Our target is an N-acetyltransferase domain-containing protein, and our starting design is a minibinder of 73 residues. Every structure and every effect on binding described here comes from prediction, not from a laboratory test.

Target sequence: MSKPHWRPARASDLAAISAIAARIHPALPERAEVLGEKMRLCPDGCSVLDTDQGIVGYGLAHPWMRYRIPPLDGFLRGLPDGADCLYVHDVAVLPDFRGGVVRAYVAEIETLAGASGITTLALVSVYGTRLLWERMGFRTLTADAELRAKLASYGDGATYMLRELAAR

Starting design: DDEGDAEEYLEELMEIAAELKADDEFLRYVRRRFRSLVRSGVSSAAAYQQLLDQIEFYAAMWNDSDDEDEDDD

Here is the predicted structure of the unmutated complex.
């Protein structure tokens, strides 16, 4: 198997992205057209992890507002004026692709943020991975009641996290 | 029958996560989530598979070097 590499997602990748999402996130289902909207709204934030045997992962990110969690399985209907973060909606990798592949995708999003004049990355950590995201420079915020209510739909231990990048 | 399988599956999940040197927060998540799924009526085999996939996601984020721990000065 060739070494996996990230490349921009194409419209033709949507079926593979949707299949990977269904396997990795069976408790957090999203329709293919909802995923496809993110690819159309922010193509620079959407990538697939490609190999000579096919796609084995994906990453989806887009501009958004800090302290707001976009709808799960819901259309964004556009990107906000005055977006002040890049929200990493999802990064998913099939089994057996250990190592820095997730970190490599986050590095692509850091570059996009710099090119876009955005100094904050945001995400919701799931599956008890909070401390791994902390190693990547993300920090948990104290959530108000409204944010905690939204987090509950992501399952136990989900946390909203921000990472501040150096201003450029 | 499912009860015996559940304990065996949970032991296996905990061993796999421990071999990855997963942190205590993740280990508690795996145990809690597995038990919650089984209590809600998910078969122990299906719960095992879901948690295995989540352990694999953890491994995909894992840095192979212990020396890259940023909390180490």
């Amino acid at each position: 198997m060739s070494k996996p590499h990230w490349r921009p997602a194409r419209a033709s990748d949507l079926a593979a992205i949707s299949a990977i999402a269904a396997r990795i996130h069976p408790a957090l289902p999203e329709r293919a057209e909802v995923l496809g909207e993110k690819m159309r709204l922010c193509p620079d934030g959407c990538s697939v992890l490609d190999t000579d045997q096919g796609i084995v992962g994906y990453g989806l990110a887009h501009p958004w507002m800090r302290y707001r969690i976009p709808p799960l399985d819901g259309f964004l209907r556009g990107l906000p004026d005055g977006a002040d973060c890049l929200y990493v909606h999802d990064v998913a990798v099939l089994p057996d692709f250990r190592g820095g592949v997730v970190r490599a995708y986050v590095a692509e999003i850091e570059t996009l943020a710099g090119a876009s004049g955005i100094t904050t990355l945001a995400l919701v950590s799931v599956y008890g991975t909070r401390l791994l995201w902390e190693r990547m420079g993300f920090r948990t915020l104290t959530a108000d009641a409204e944010l905690r209510a939204k987090l509950a739909s992501y399952g136990d231990g989900a946390t909203y996290m921000l990472r501040e990048l150096a201003a450029r | 029958d499912d009860e015996g399988d559940a304990e065996e599956y949970l032991e296996e999940l905990m061993e796999i996560a421990a071999e990855l040197k997963a942190d205590d927060e993740f280990l508690r998540y795996v145990r809690r989530r597995f038990r919650s799924l089984v209590r809600s009526g998910v078969s122990s085999a299906a719960a095992y598979q879901q948690l295995l996939d989540q352990i694999e996601f953890y491994a995909a984020m894992w840095n192979d070097s212990d020396d890259e721990d940023e909390d180490d000065d």

Look first at how the binder sits. Its third helix does most of the work: Phe57 lies against the target's Tyr127 and Thr129, Met61 nestles among Val102, Thr129, Leu132 and Trp133, and Tyr58 and Trp62 cover Leu132. From its second helix, Phe26 and Tyr29 meet the target loop carrying Tyr127 and Gly128. Around the edge, the binder's Glu25, Arg32 and Asp53 form salt bridges with the target's Arg130, Asp156 and Arg23, respectively.

Each round makes its swaps in the best design so far, the incumbent. Swaps always name binder positions.

## Round 1: Q54W

Q54W may make the binder less potent than the incumbent. Gln54, in the third helix, rests against the target's Tyr127; with tryptophan there, the model cannot place the binder reliably. Perhaps the indole is too bulky, but we have no trustworthy structure to check.

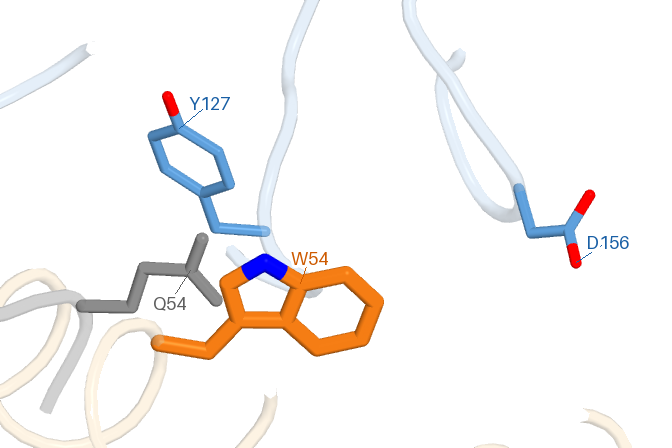
Q54W beside the target's Tyr127 and Asp156, with the old side chain gray, the new one orange and target residues blue. Throughout, dashed lines are the polar contacts of just the one model drawn; the text follows the consensus of the predictions, so the two can differ.

## Round 2: D53G

In silico, D53G improves affinity. The third helix gives up its salt bridge from Asp53 to the target's Arg23, and glycine makes no lasting contact. Gln50 also leaves the target's Pro26, while Glu56 no longer sits near the target's Asp96. Easing that repulsion between acids may outweigh the losses. D53G joins the incumbent.

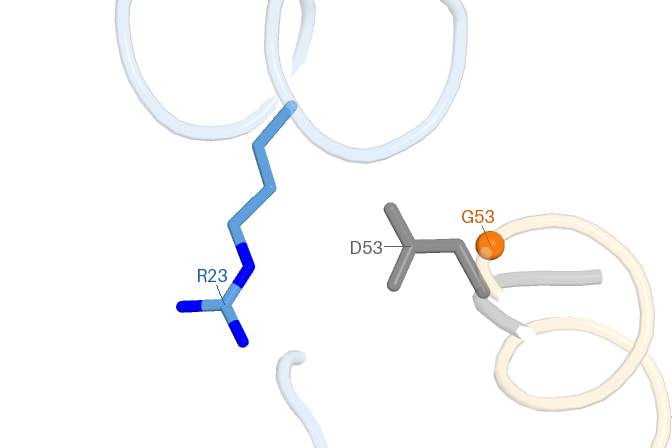
D53G with the target's Arg23.

## Round 3: A60G

For A60G, the computed call is worse. Ala60, in the third helix, grazes the target's Val93, Arg98, Gly99 and Val102; glycine grazes only the valines. Gln50 picks up the target's Ala27, but Glu25 loses its packing against Arg130. The methyl group probably fills a small space and steadies the helix.

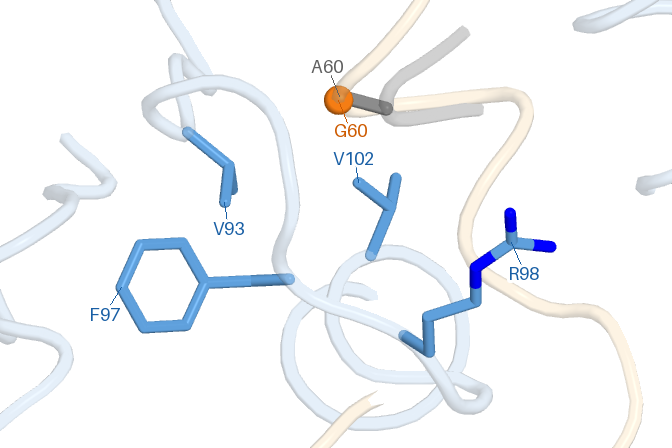
A60G among the target's Val93, Phe97, Arg98 and Val102.

## Round 4: Q54A

Q54A is predicted to leave the binder about as potent as the incumbent. Alanine leans on the target's Tyr127 just as glutamine does, which suggests the amide adds little. With no gain, we keep Gln54.

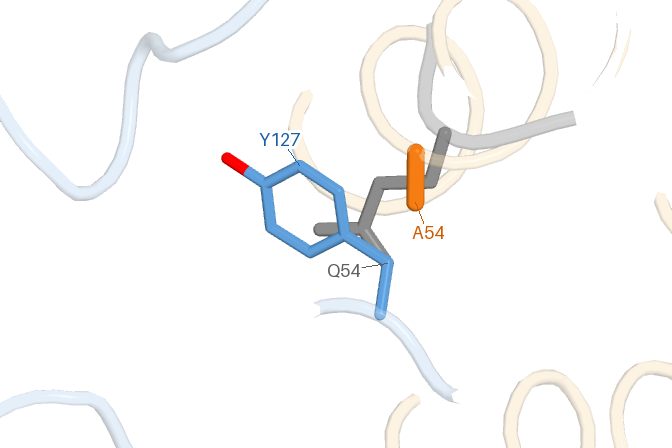
Q54A next to the target's Tyr127.

## Round 5: L20D

With L20D, modelled affinity declines. Leu20, in the first helix, only brushes the target's Arg98, whereas aspartate forms a salt bridge with it. The contacts don't explain the decline, though leucine may help hold the binder's own fold together, and aspartate is a poor helix former.

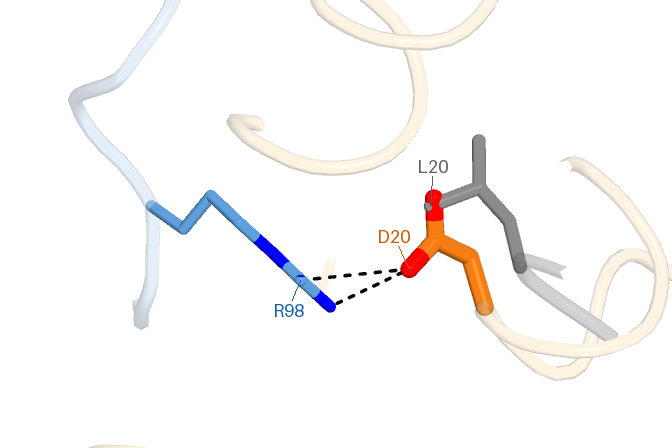
L20D with the target's Arg98.

## Round 6: Y29F

Y29F gets a predicted verdict of worse. Either ring, reaching from the second helix, lies against the target's Tyr127 and Gly128, and the binder's Ala60 even gains contact with Val93. The missing hydroxyl seems to matter, although the contacts don't show why.

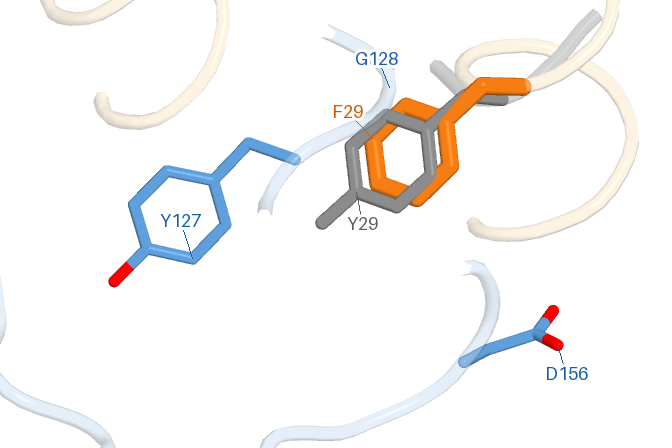
Y29F near the target's Tyr127, Gly128 and Asp156.

## Round 7: M61L

M61L is expected to make the binder far more potent. Leucine takes over methionine's neighbors on the target: Val102, Thr129, Leu132 and Trp133. Elsewhere, Tyr29 reaches the target's Gly157, while Glu25 and Phe26 lose packing against Arg130 and Gly128, respectively. A branched, less flexible side chain may suit this largely hydrophobic pocket better. The incumbent now carries D53G+M61L.

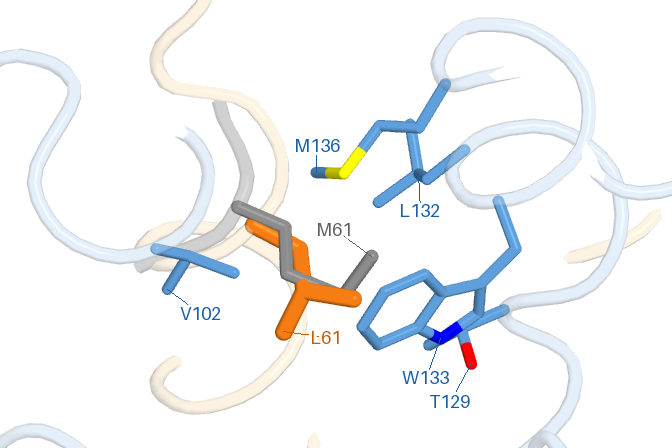
M61L among the target's Val102, Thr129, Leu132, Trp133 and Met136.

## Round 8: Q54Y

In silico, Q54Y cuts affinity sharply. Tyrosine still meets the target's Tyr127, but the binder shifts, and its Asn63 loses the target's Arg98. Since alanine is tolerated here and both aromatics fare badly, space looks limited.

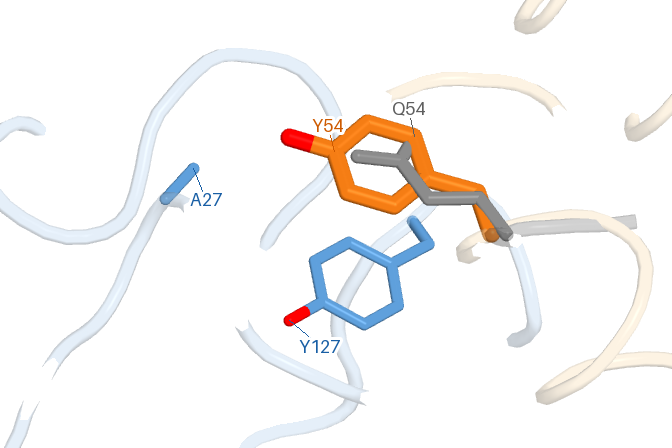
Q54Y with the target's Ala27 and Tyr127.

## Round 9: A60E

For A60E, the prediction is far worse. Alanine's light contact with the target's Val93 and Val102 gives way to glancing contact with Phe97 and Arg98, with no salt bridge. The binder's Phe26 regains Gly128. A long, charged side chain presumably fits poorly by the valines, so alanine seems to strike a balance between too little and too much.

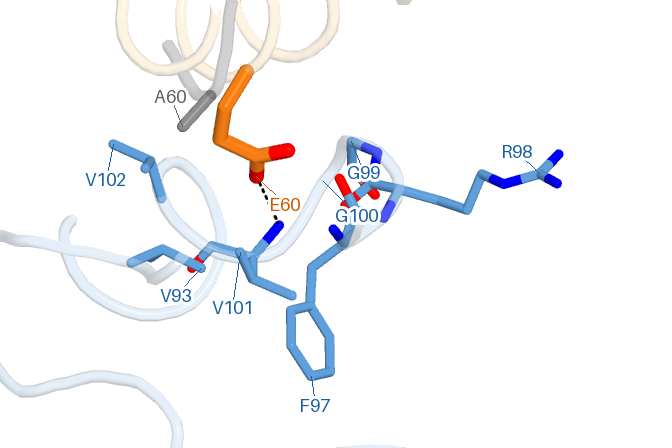
A60E near the target's Val93 and the stretch from Phe97 to Val102.

## Round 10: E56M+F57W

E56M+F57W may leave the binder far less potent. Methionine keeps Glu56's contact with the target's Pro95. In the incumbent, Phe57 fits among the target's Ile24, His25, Val126, Tyr127 and Thr129; tryptophan loses His25 and Val126. The binder's Tyr29 and Asn63 also let go of Gly157 and Arg98, respectively. I suspect the larger ring fits badly, but we cannot separate the swaps.

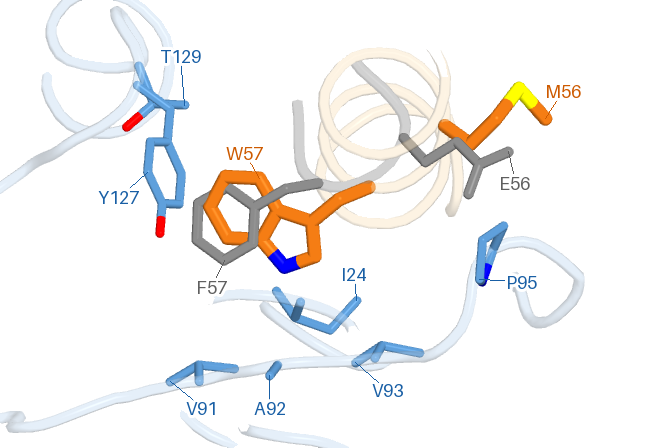
E56M+F57W with target residues including Ile24, Pro95, Tyr127 and Thr129.

## Round 11: Q50E+F57M

With Q50E+F57M, computed affinity falls steeply. Position 50 just skims the target's Ala27 either way. Methionine at 57 keeps only Ile24, while Tyr29 loses the target's Asp156 and Gly157, and Tyr58 loses Thr129. The swaps are again confounded, but both replacements of Phe57 shed contacts, suggesting that a phenyl ring matches this site.

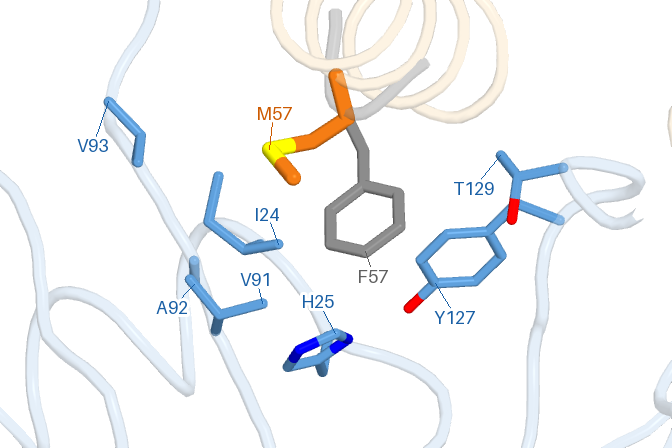
F57M with target residues including Ile24, His25, Tyr127 and Thr129.

## Round 12: Y58H

For Y58H, the modelled call is worse. Histidine keeps tyrosine's contacts with the target's Thr129 and Leu132. Farther off, the binder's Asp23 and Glu25 slip from Leu131, and Tyr29 from Asp156. A smaller, more polar ring may cover the leucine less well and let the binder settle differently.

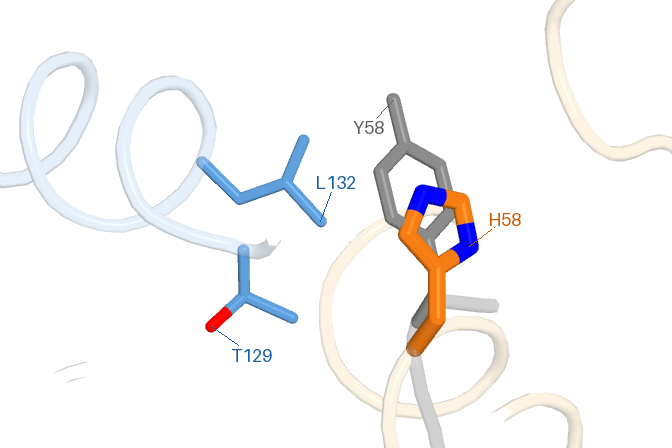
Y58H against the target's Thr129 and Leu132.

## Round 13: F26K+A59H

F26K+A59H is predicted to make the binder much less potent. In the incumbent, Phe26 rests on the target's Tyr127 and Ala59 lightly meets Arg98; the variant has no dependable placement. Trading an aromatic contact for a charge could be costly, as could crowding the arginine, and we cannot tell which matters.

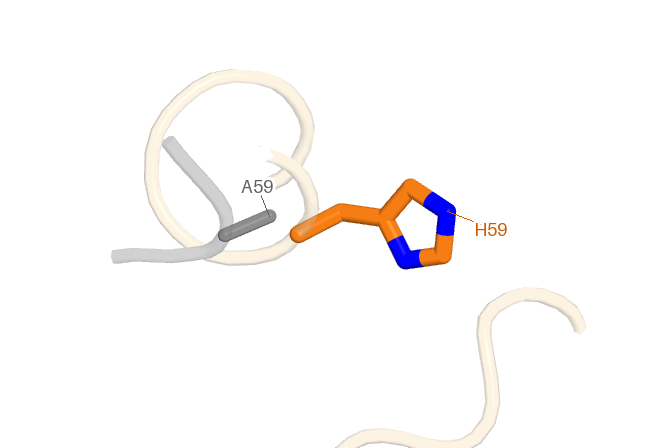
A59H, with no target residue close enough to be drawn.

## Round 14: F26W+Y29W

In silico, F26W+Y29W lowers affinity. Trp26 trades phenylalanine's packing against the target's Tyr127 for a hydrogen bond to its backbone and contact with Gly128. Trp29 keeps Tyr127 and Gly128 but loses Asp156 and Gly157. The binder's Glu56 gains Ile24, yet Glu25 loses its salt bridge to Arg130, and both it and Asp23 leave Leu131. Together, the bigger rings may unseat this edge.

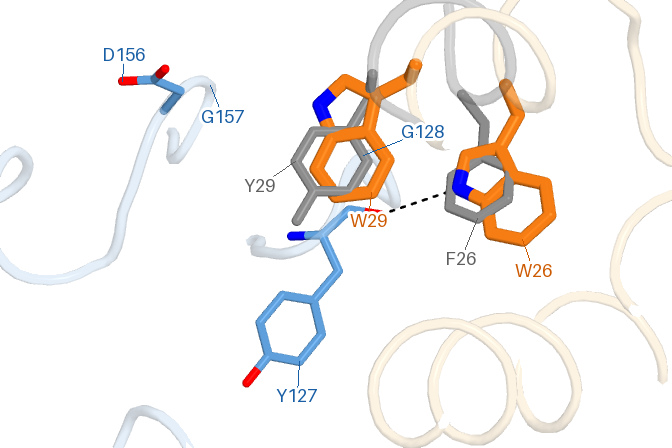
F26W+Y29W with the target's Tyr127, Gly128, Asp156 and Gly157.

## Round 15: E25I

E25I draws a computed verdict of far worse. Glu25, in the second helix, pairs with the target's Arg130 and lies against Leu131. With isoleucine, no convincing complex emerges. Isoleucine cannot balance the arginine's charge, and its branching near the backbone may also strain the helix.

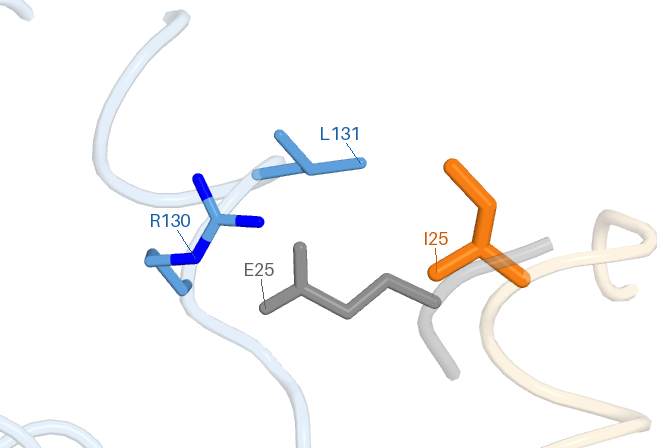
E25I beside the target's Arg130 and Leu131.

## Round 16: Q54A+W62L

Q54A+W62L may make the binder more potent. Ala54 keeps the contact with the target's Tyr127, and Leu62, at the end of the third helix, keeps tryptophan's with Leu132. Glu56 gains the target's Ile24 and Ala59 settles against Arg98, which Asn63 releases. Q54A alone was neutral in an earlier incumbent, so W62L is the likelier contributor, perhaps letting the helix seat more closely, but it is not tested alone. Both swaps join the incumbent.

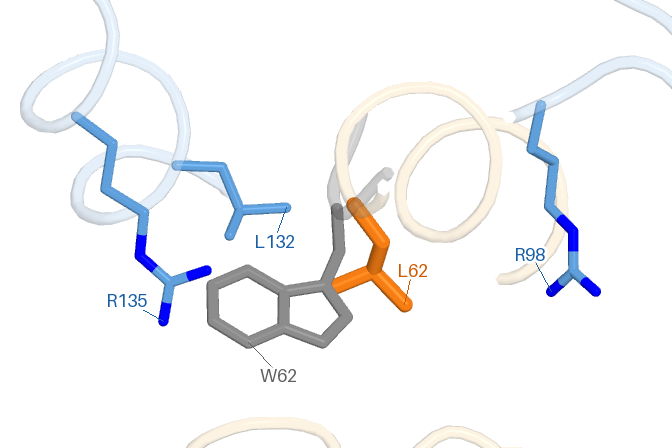
W62L with the target's Arg98, Leu132 and Arg135.

## Round 17: F26H+L61M

With F26H+L61M, predicted affinity is on par with the incumbent's. Histidine only grazes the target's Tyr127, while methionine keeps leucine's pocket contacts. Phe57 trades the target's Val126 for Ala92, Tyr58 gains Gly128, and Asn63 hydrogen-bonds to Pro95's backbone; Glu25's salt bridge and Glu56's contact with Ile24 disappear. Gains may offset losses, or leucine's earlier advantage may depend on its surroundings. The incumbent stays.

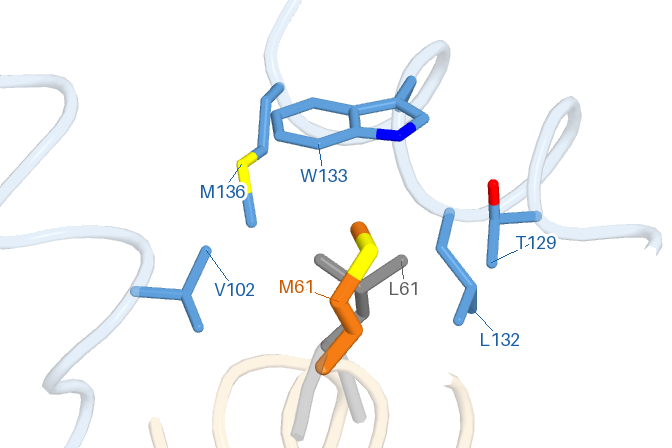
L61M among the target's Val102, Thr129, Leu132, Trp133 and Met136.

## Round 18: D67E

For D67E, the computed call is no real difference. Position 67 lies in the binder's acidic tail, and neither residue holds a contact with the target, which probably explains the tie. We keep Asp67.

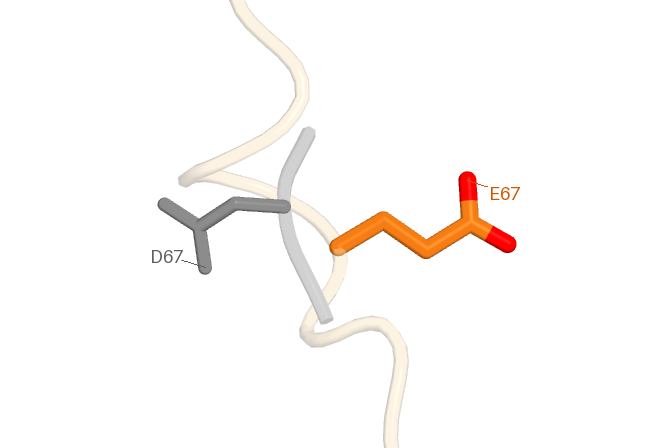
D67E, with the old binder laid onto the new pose and no target residue close enough to be drawn.

## What the target wants

The best design carries D53G+Q54A+M61L+W62L. It is predicted to bind far better than the starting design, with a confidently modelled interface.

Final design: DDEGDAEEYLEELMEIAAELKADDEFLRYVRRRFRSLVRSGVSSAAAYQQLLGAIEFYAALLNDSDDEDEDDD

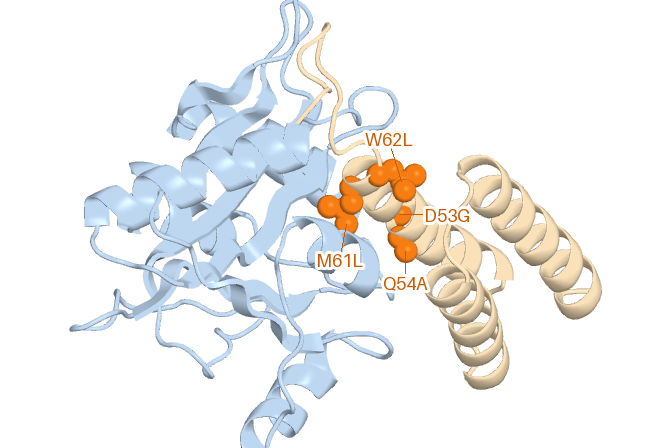
The final complex, with the target pale blue, the binder pale orange and side chains that differ from the start as orange spheres.

The predictions favor a closely fitted, hydrophobic third helix. Phenylalanine at 57 spans the target's Ile24, His25, Val126, Tyr127 and Thr129. Leucine at 61 fills the pocket by Val102, Leu132 and Trp133, and brings a large predicted gain, though methionine ties when accompanied by F26H in a later design. Tyrosine at 58 and leucine at 62 cover the target's Leu132. Small residues suit the neighboring positions: glycine at 53, and alanine at 54 and 60.

On the second helix, the predictions favor tyrosine at 29 against the target's Tyr127 and Gly128, a modest ring at 26, and glutamate at 25 facing Arg130.

They argue against large aromatics at 54, glycine or glutamate at 60, histidine at 58 and isoleucine at 25, and, less certainly, against replacing Phe57 or enlarging the rings at 26 and 29 together. And don't judge a swap by its salt bridges alone: predicted binding improves when we remove one at 53 and declines when we add one at 20.